Engineer: The target is a BON domain-containing protein from Streptosporangiales: MDIWDPPHYVAARVQRAIAEDERTNELGIKVDIRGDQLFLRGQVCEEDQRERVAEVAAEAAPGLVVHNEVICVAVGEPGEEELL

The starting antibody Fv, with heavy (HC) and light (LC) chains each numbered sequentially, is: VH: EVQLLESGGGLVQPGGSLRLSCAASGFTFSSFTMSWVRQAPGKGLEWVSSISRLGSYTYYADSVKGRFTISRDNSKNTLYLQMNSLRAEDTAVYYCARDHHNITDRPSIEPVWGQGTTVTVSS VL: QAVLTQPASLSASPGASASLTCTLRSGINVGDYSVYWYQQKPGSPPQYLLRYYSDSDKQQGSGVPSRFSGSKDASANAGILLISGLQSEDEADYYCMIKGMAISVFGGGTKLTVL

Modelled complex:
């Protein structure tokens, strides 16, 4: 029996960790695992959120290499260029 | 300079207990996964246990599950291994190891190992 | 079946190249894992050499000479450590390692002799 059956179990643990963290629980992040590579996908409004998702995943899966493919979509400041 | 210094090894009878410590300096200890790796005399390397950065997750080799407990105190920059119910096959040099940051879009950080502390389990 | 298999020994001449293999067992695809390499000299702790996942995702350890390099042979399901321009100081034990889910597995090690 192979001790390397981690994809479903590890993905579920990472997904739970993201869902339970107050700073990441509303972000709709997708988790994909291939071997020892973990891929995070989705969109966030702030770079701090993007960084937090990767930290939460790294804590939950410390043996995996985390690829943070979450896209940060910056929110423009009110009143800049958009009014001119 | 990054340093890891193990201590607490010694001679113990089968069924006894030891607590290993690893003092860390020269880096932000709470940012890293930490591990114990052992090497029996004349043998290869065997991973023993790992602990996540905040201590929320711990992992053990099957050979030590239920007998060994990894822990960390981030306020003291110290990693621990509590070893209970020791057996002759636990005789080894025990290395403390700093794992890397495992997030690819950040600066690459390599593993670092200590000098080891020797545990001998013998009657 | 061992997770990682390494030849027990290998000999090569100074100035030549040595190619050390680390074969993953059937069912574990080398293409999906970083292969980590360590060097250990007698009486010393292991020293990290490098990690190889792909040509675009690899890491050379600090102070490790460029004559040490990693690669993979997909048809053999193996990680490869290449040491070119062998020097007498390269005589050592070499271990490969892979990670899964926060557990690590080491190969049995290869003793490299430089004659």
């Amino acid at each position: 029996m192979d001790i390397w059956d981690p994809p479903h179990y590890v993905a579920a643990r990472v997904q739970r960790a993201i869902a339970e963290d107050e700073r990441t629980n509303e972000l709709g992040i997708k988790v994909d695992i291939r071997g020892d590579q973990l891929f995070l996908r989705g969109q966030v409004c702030e770079e701090d959120q993007r960084e937090r998702v990767a930290e939460v995943a790294a804590e939950a899966a410390p043996g995996l290499v985390v690829h943070n493919e979450v896209i940060c979509v910056a929110v423009g400041e009110p009143g800049e260029e958009e009014l001119l | 300079e990054v340093q890891l210094l193990e201590s607490g090894g010694g001679l113990v009878q089968p069924g006894g207990s030891l607590r290993l410590s690893c003092a860390a300096s020269g880096f932000t200890f709470s940012s890293f996964t930490m591990s114990w790796v052992r090497q029996a005399p004349g043998k290869g390397l065997e991973w023993v246990s790992s602990i996540s950065r905040l201590g929320s997750y711990t992992y053990y080799a099957d050979s030590v599950k239920g007998r060994f407990t990894i822990s960390r105190d981030n306020s003291k920059n110290t990693l621990y291994l509590q070893m209970n119910s020791l057996r002759a096959e636990d005789t080894a040099v025990y290395y403390c190891a700093r794992d890397h940051h495992n997030i690819t879009d950040r600066p690459s950080i390599e593993p670092v190992w200590g000098q080891g502390t020797t545990v001998t389990v013998s009657s | 079946q061992a997770v990682l298999t390494q030849p027990a020994s290998l000999s090569a001449s100074p100035g030549a190249s040595a190619s050390l293999t680390c074969t993953l067992r059937s069912g574990i695809n080398v293409g999906d894992y970083s292969v980590y390499w360590y060097q250990q000299k007698p009486g010393s702790p292991p020293q990290y050499l490098l990690r190889y996942y792909s040509d675009s995702d690899k890491q050379q350890g600090s102070g490790v000479p460029s004559r040490f390099s990693g690669s993979k042979d997909a048809s053999a399901n193996a990680g490869i450590l290449l040491i070119s321009g062998l020097q007498s100081e390269d005589e050592a034990d070499y271990y490969c390692m892979i990670k899964g889910m926060a557990i690590s597995v080491f190969g049995g090690g290869t003793k490299l002799t430089v004659l």

Analyst: Every structure and binding effect discussed here is a computed prediction rather than a measurement.

Engineer: The first step is HC T33Y, in CDR-H1. What happens?

Analyst: The ranking stays about level. Threonine rests against target P62, and tyrosine extends that contact to G63. The extra reach brings no apparent benefit, so the start remains the working design.

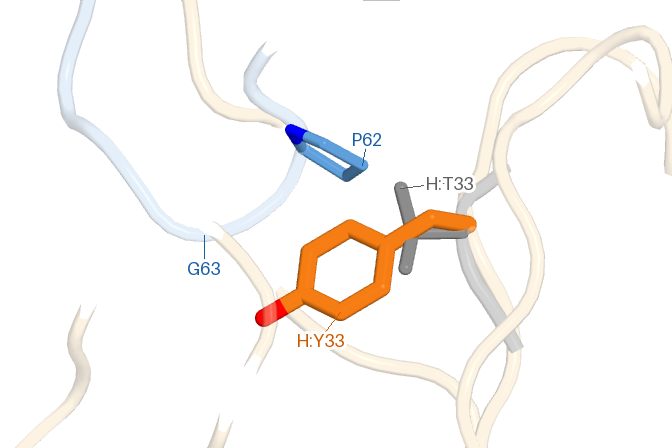
HC T33Y beside target P62 and G63, with the old side chain gray, the new one orange and target residues blue. These views use one predicted model apiece and draw its polar contacts as dashes; the discussion ignores those that don't recur across predictions.

Engineer: What about HC I103W in CDR-H3 together with LC Y33D in CDR-L1?

Analyst: That pair is a predicted loss and is dropped. Tryptophan keeps isoleucine's contacts with target helix residues A54 and A58 and adds E55. However, LC Y33 lies against target W4, G35 and D36, whereas aspartate only grazes the latter two. HC R53 also loses its salt bridge to target E59. Lost aromatic packing and an acid near D36 are plausible causes, but neither substitution is isolated.

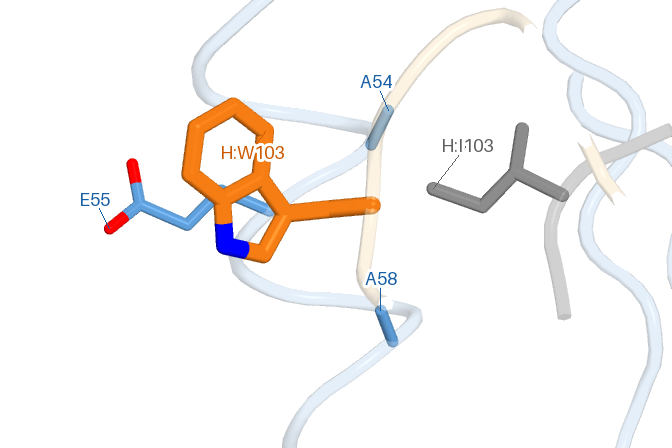
HC I103W near target A54, E55 and A58, with the old binder overlaid on the new pose.

Engineer: And HC I103Y alone?

Analyst: It ranks about the same, so isoleucine stays. Tyrosine also adds target E55 to the A54 and A58 contacts, while LC Y33 slips off target W4. This helix face seems to accept a ring without rewarding it.

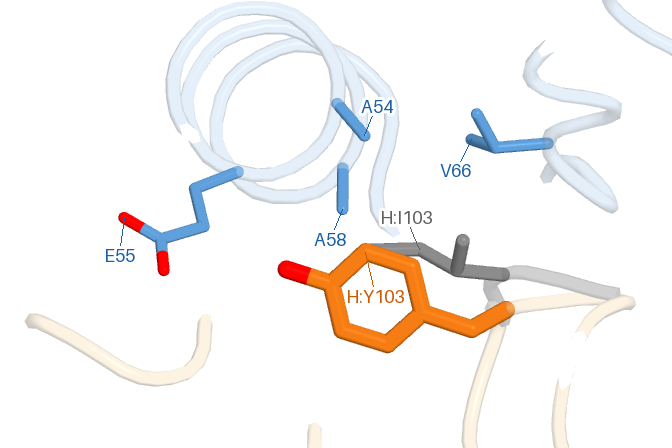
HC I103Y with target A54, E55, A58 and V66.

Engineer: How do HC Y59W in CDR-H2 and LC M101H in CDR-L3 fare together?

Analyst: The calculation is indifferent, and neither is kept. Tryptophan still meets target P62 but gives up tyrosine's hydrogen bonds to R13 and the A60 backbone. Histidine retains methionine's contact with target V10, adds D5 and L64, and bonds to R13 and, backbone to backbone, G63. The salt bridge from LC R25 to target D2 disappears. Gains and losses may cancel.

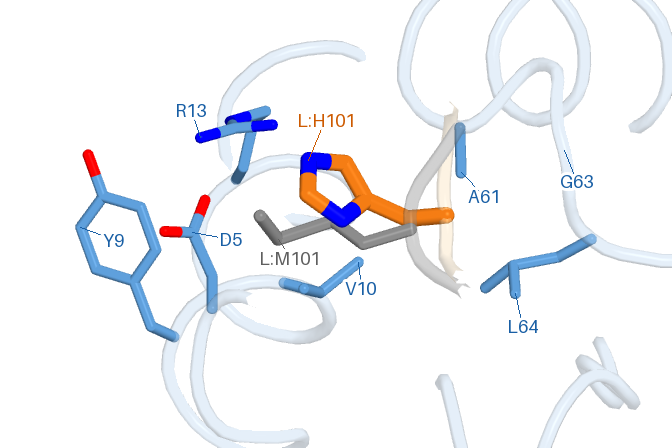
LC M101H among target D5, V10, R13, G63 and L64.

Engineer: Next are LC D57S in CDR-L2 and LC M101N.

Analyst: This pair ranks higher, and both enter the working design. LC D57 only brushes target Q37 and H67, and serine has no lasting contact. Asparagine stays against target V10 and adds a hydrogen bond to R13, a good partner for its amide oxygen. LC S34 gains bonds to target D36 and Q37, and LC A102 a backbone bond to target P62. Lost are the HC R53 and LC R25 salt bridges and HC N102's bond to the P62 backbone. The R13 bond may matter, but the credit belongs to the pair.

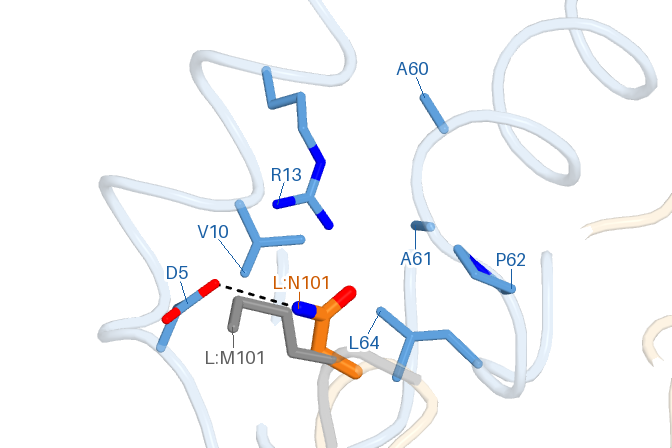
LC M101N with target V10, R13, P62 and L64.

Engineer: What do HC R53H and HC G55K do in CDR-H2?

Analyst: They make little predicted difference and are left out. Histidine leans on target E59 but lacks arginine's hydrogen bonds to E59 and the E55 backbone. Lysine packs against E59 and bonds to it through its backbone, where glycine hardly makes contact. Meanwhile HC S56 loses its bonds to E59, so the network looks reshuffled overall.

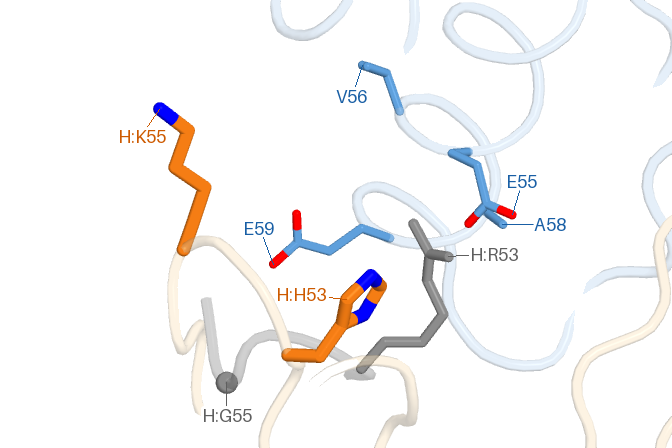
HC R53H and HC G55K beside target E55, A58 and E59.

Engineer: And the neighboring substitution, HC L54I?

Analyst: The rank holds roughly steady, and leucine stays. Both isomers touch target E59 and offer it a backbone hydrogen bond, which needs no particular side chain. LC R25 regains its salt bridge to target D2 without evident benefit.

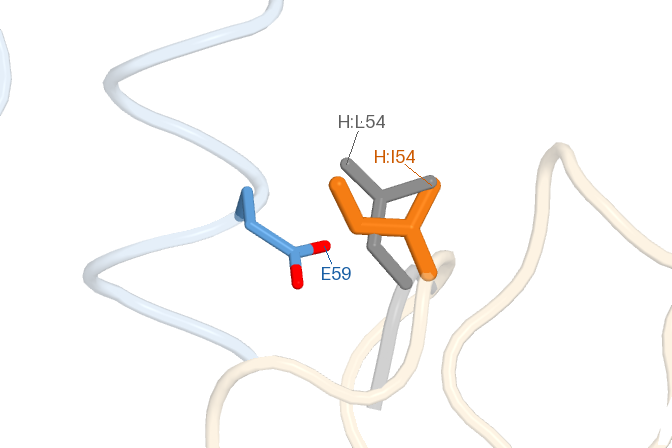
HC L54I at target E59.

Engineer: How does LC K99N, in CDR-L3, compare?

Analyst: It is essentially a tie, so lysine remains. Either residue sits against target G63, suggesting that the positive charge is dispensable. Nearby, LC I103 trades contact with target I3 for a backbone bond to W4.

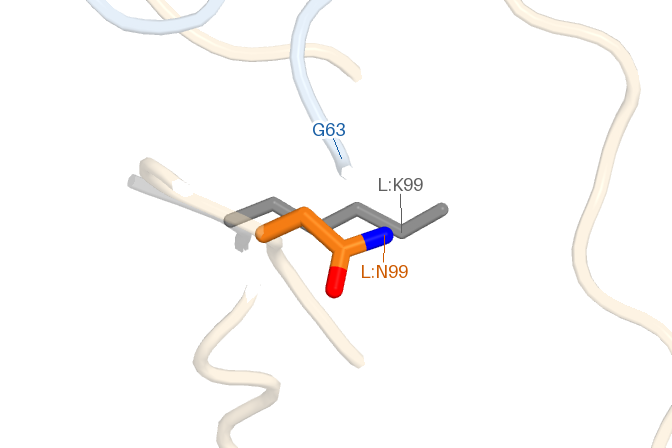
LC K99N next to target G63.

Engineer: What does LC Y33V do?

Analyst: The calculation disfavors it, and tyrosine is retained. The ring covers the target's G35 and D36 loop, while valine scarcely reaches D36. The backbone of target P62 also loses its bond with LC A102, though it gains one from HC N102. Valine is probably too short to cover the loop, which also fits the earlier pair containing aspartate here.

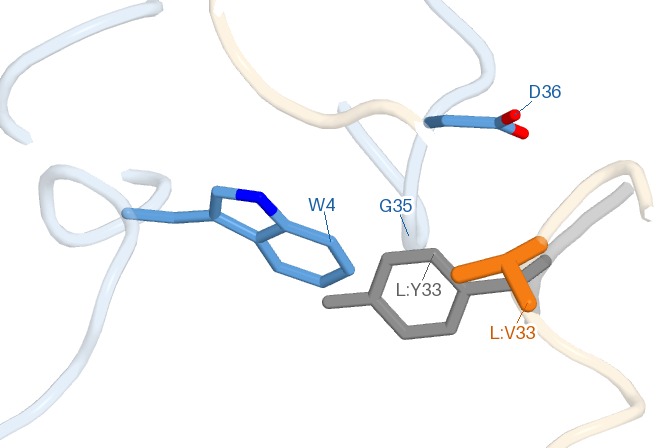
LC Y33V with target W4, G35 and D36.

Engineer: Suppose HC L54H comes with LC Y36H, in CDR-L1.

Analyst: There is no clear predicted change, and neither carries forward. HC H54 preserves leucine's packing and backbone bond with target E59. LC Y36 only skims target V65, and histidine there has no stable partner. LC S34 loses hydrogen bonds to target D36 and Q37, apparently at little net cost.

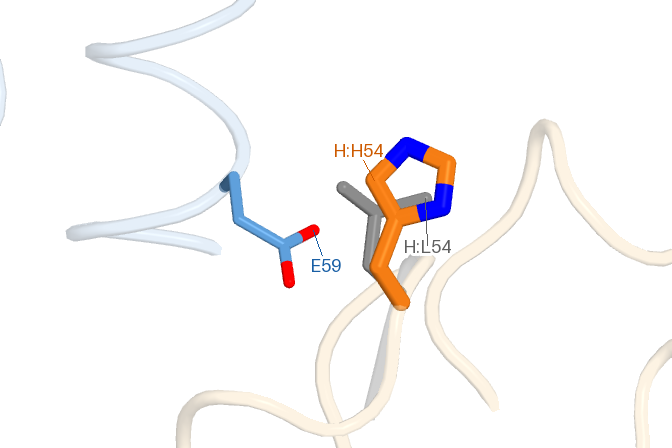
HC L54H beside target E59.

Engineer: What about HC S52D, in CDR-H2?

Analyst: It ranks lower, so serine stays. Serine hydrogen-bonds to target E59 and touches P62, whereas aspartate loses the bond and nearly all that contact. The backbone bonds from HC R53 and HC L54 to E59 go too, although R53 recovers its salt bridge. Repulsion between the two carboxylates probably disturbs the loop's hold on E59.

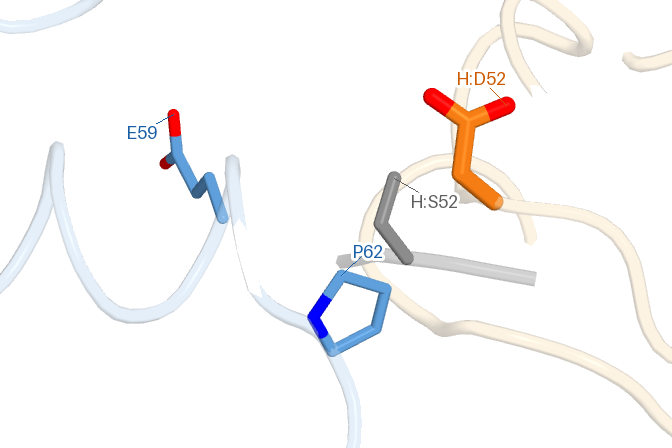
HC S52D near target E59 and P62.

Engineer: And HC R53K?

Analyst: The calculation has no real preference, leaving arginine in place. Lysine keeps the backbone bond to target E59 but loses arginine's packing and hydrogen bond at E55. As with histidine earlier, those E55 contacts look expendable.

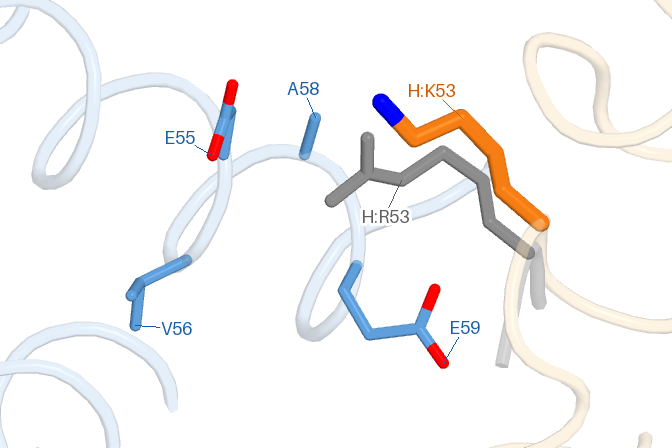
HC R53K alongside target E55, A58 and E59.

Engineer: What follows from LC V105G, in CDR-L3?

Analyst: A predicted loss, so valine is kept. It nestles against target I3, while glycine makes only glancing contact with W4. LC S34 loses a bond to target D36, and LC A102 its bond to P62. HC R53 regains its salt bridge and LC V3 meets target W4, but these seem not to compensate. Valine may both cover the target's hydrophobic N-terminal segment and support its own loop.

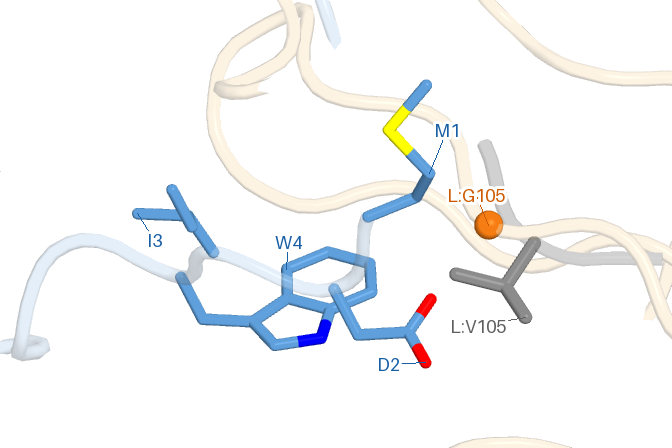
LC V105G with target M1, D2, I3 and W4.

Engineer: How does HC N102Y, in CDR-H3, turn out?

Analyst: It ranks alongside the working design and is not adopted. Asparagine has only marginal contact with target V66 in this comparison. Tyrosine lies against V65 and forms a backbone bond with V66, while HC I103 shifts from target A58 to V66. The contacts do not explain why the additions bring no gain.

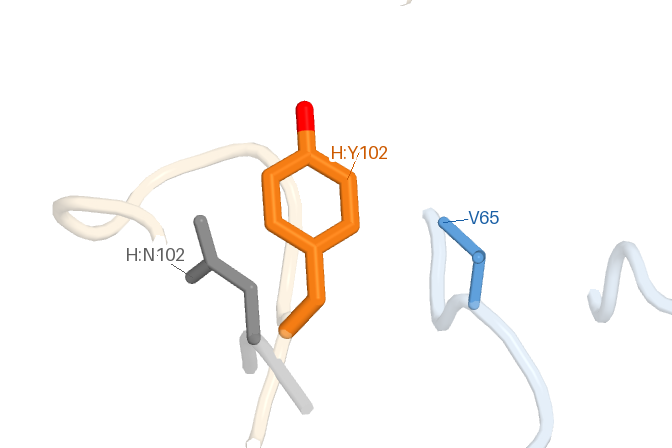
HC N102Y beside target V65.

Engineer: What about LC A102G, in CDR-L3?

Analyst: This one is favored by the calculation and joins the working design. Glycine keeps the backbone bond with target P62 but loses alanine's packing there, and LC I103 loses contact with target I3. Those changes do not account for the gain. Glycine might let the loop adopt a less strained backbone, but that is conjecture.

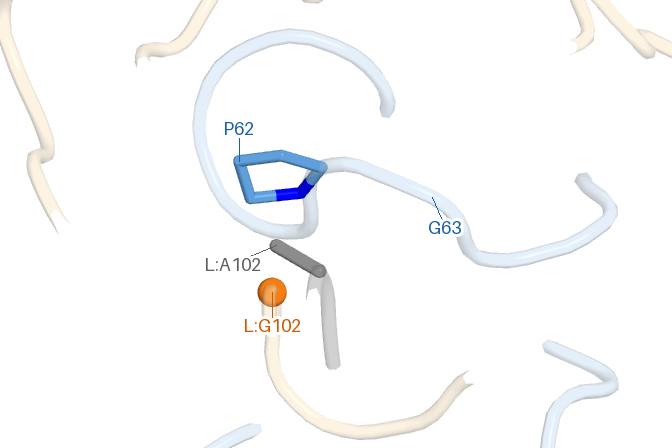
LC A102G at target P62 and G63.

Engineer: And HC D105G, in CDR-H3?

Analyst: The ranking hardly moves, and aspartate remains. Its salt bridge to target R50 vanishes, and glycine supplies no replacement. The charge pair may contribute little once the cost of shedding water is paid.

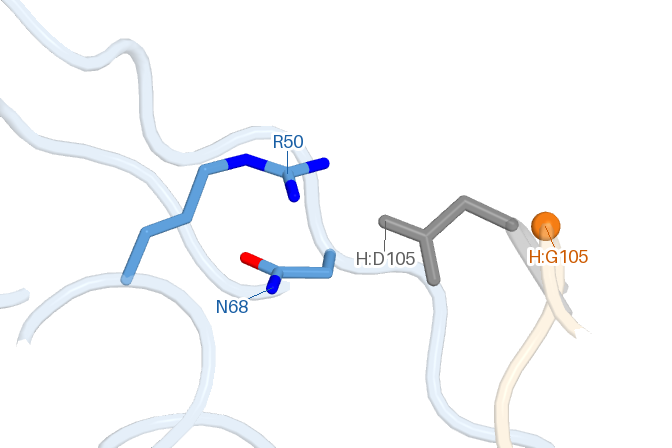
HC D105G near target R50 and N68.

Engineer: What does HC N102Q do?

Analyst: It gives a predicted gain and is carried forward. Here asparagine has a backbone bond with target V66. Glutamine keeps it, adds hydrogen bonds to the backbones of A58, A61 and L64, and fits against A58 and P62. One extra methylene seems to place the amide where the target's helix turns into a loop, providing bonds that tyrosine does not.

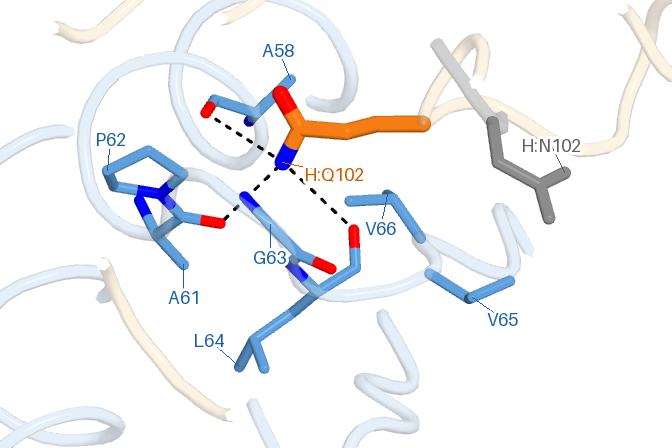
HC N102Q among target A58, A61, P62, L64 and V66.

Engineer: Which design is best overall?

Analyst: The one carrying HC N102Q with LC D57S, M101N and A102G. It ranks far higher than the start, and its interface is predicted with confidence: VH: EVQLLESGGGLVQPGGSLRLSCAASGFTFSSFTMSWVRQAPGKGLEWVSSISRLGSYTYYADSVKGRFTISRDNSKNTLYLQMNSLRAEDTAVYYCARDHHQITDRPSIEPVWGQGTTVTVSS VL: QAVLTQPASLSASPGASASLTCTLRSGINVGDYSVYWYQQKPGSPPQYLLRYYSDSSKQQGSGVPSRFSGSKDASANAGILLISGLQSEDEADYYCMIKGNGISVFGGGTKLTVL

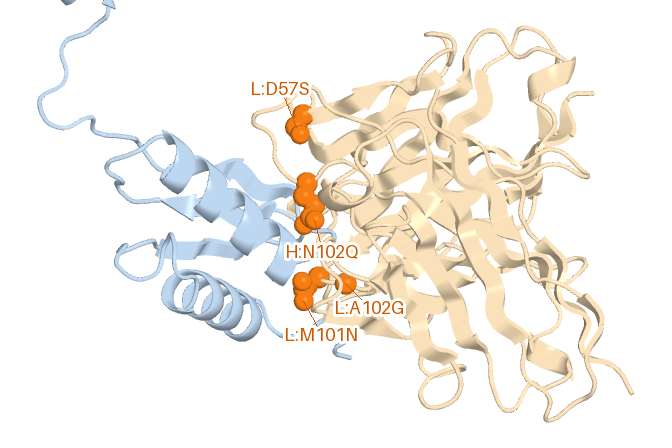
The whole final complex, with the target pale blue, the binder pale orange and side chains that differ from the start as orange spheres.

Engineer: So what does this target want from a binder?

Analyst: The predictions favor well-placed, neutral hydrogen-bonding groups: serine at HC 52 for target E59, and glutamine at HC 102 for the target backbone around A58 to L64. Asparagine at LC 101, facing target R13, is favored in combination with LC D57S. They also favor glycine at LC 102 beside target P62, tyrosine at LC 33 over target G35 and D36, and valine over glycine at LC 105, although that valine's direct contact comes and goes. Hydrophobic LC I28, I98 and I103 surround target W4 in the model, but no step tests them.

The calculation argues against an acid at HC 52 and against shrinking LC 33 or LC 105. Tyrosine at HC 33, 102 or 103 adds contact without a predicted gain, and the salt bridge from HC D105 appears optional.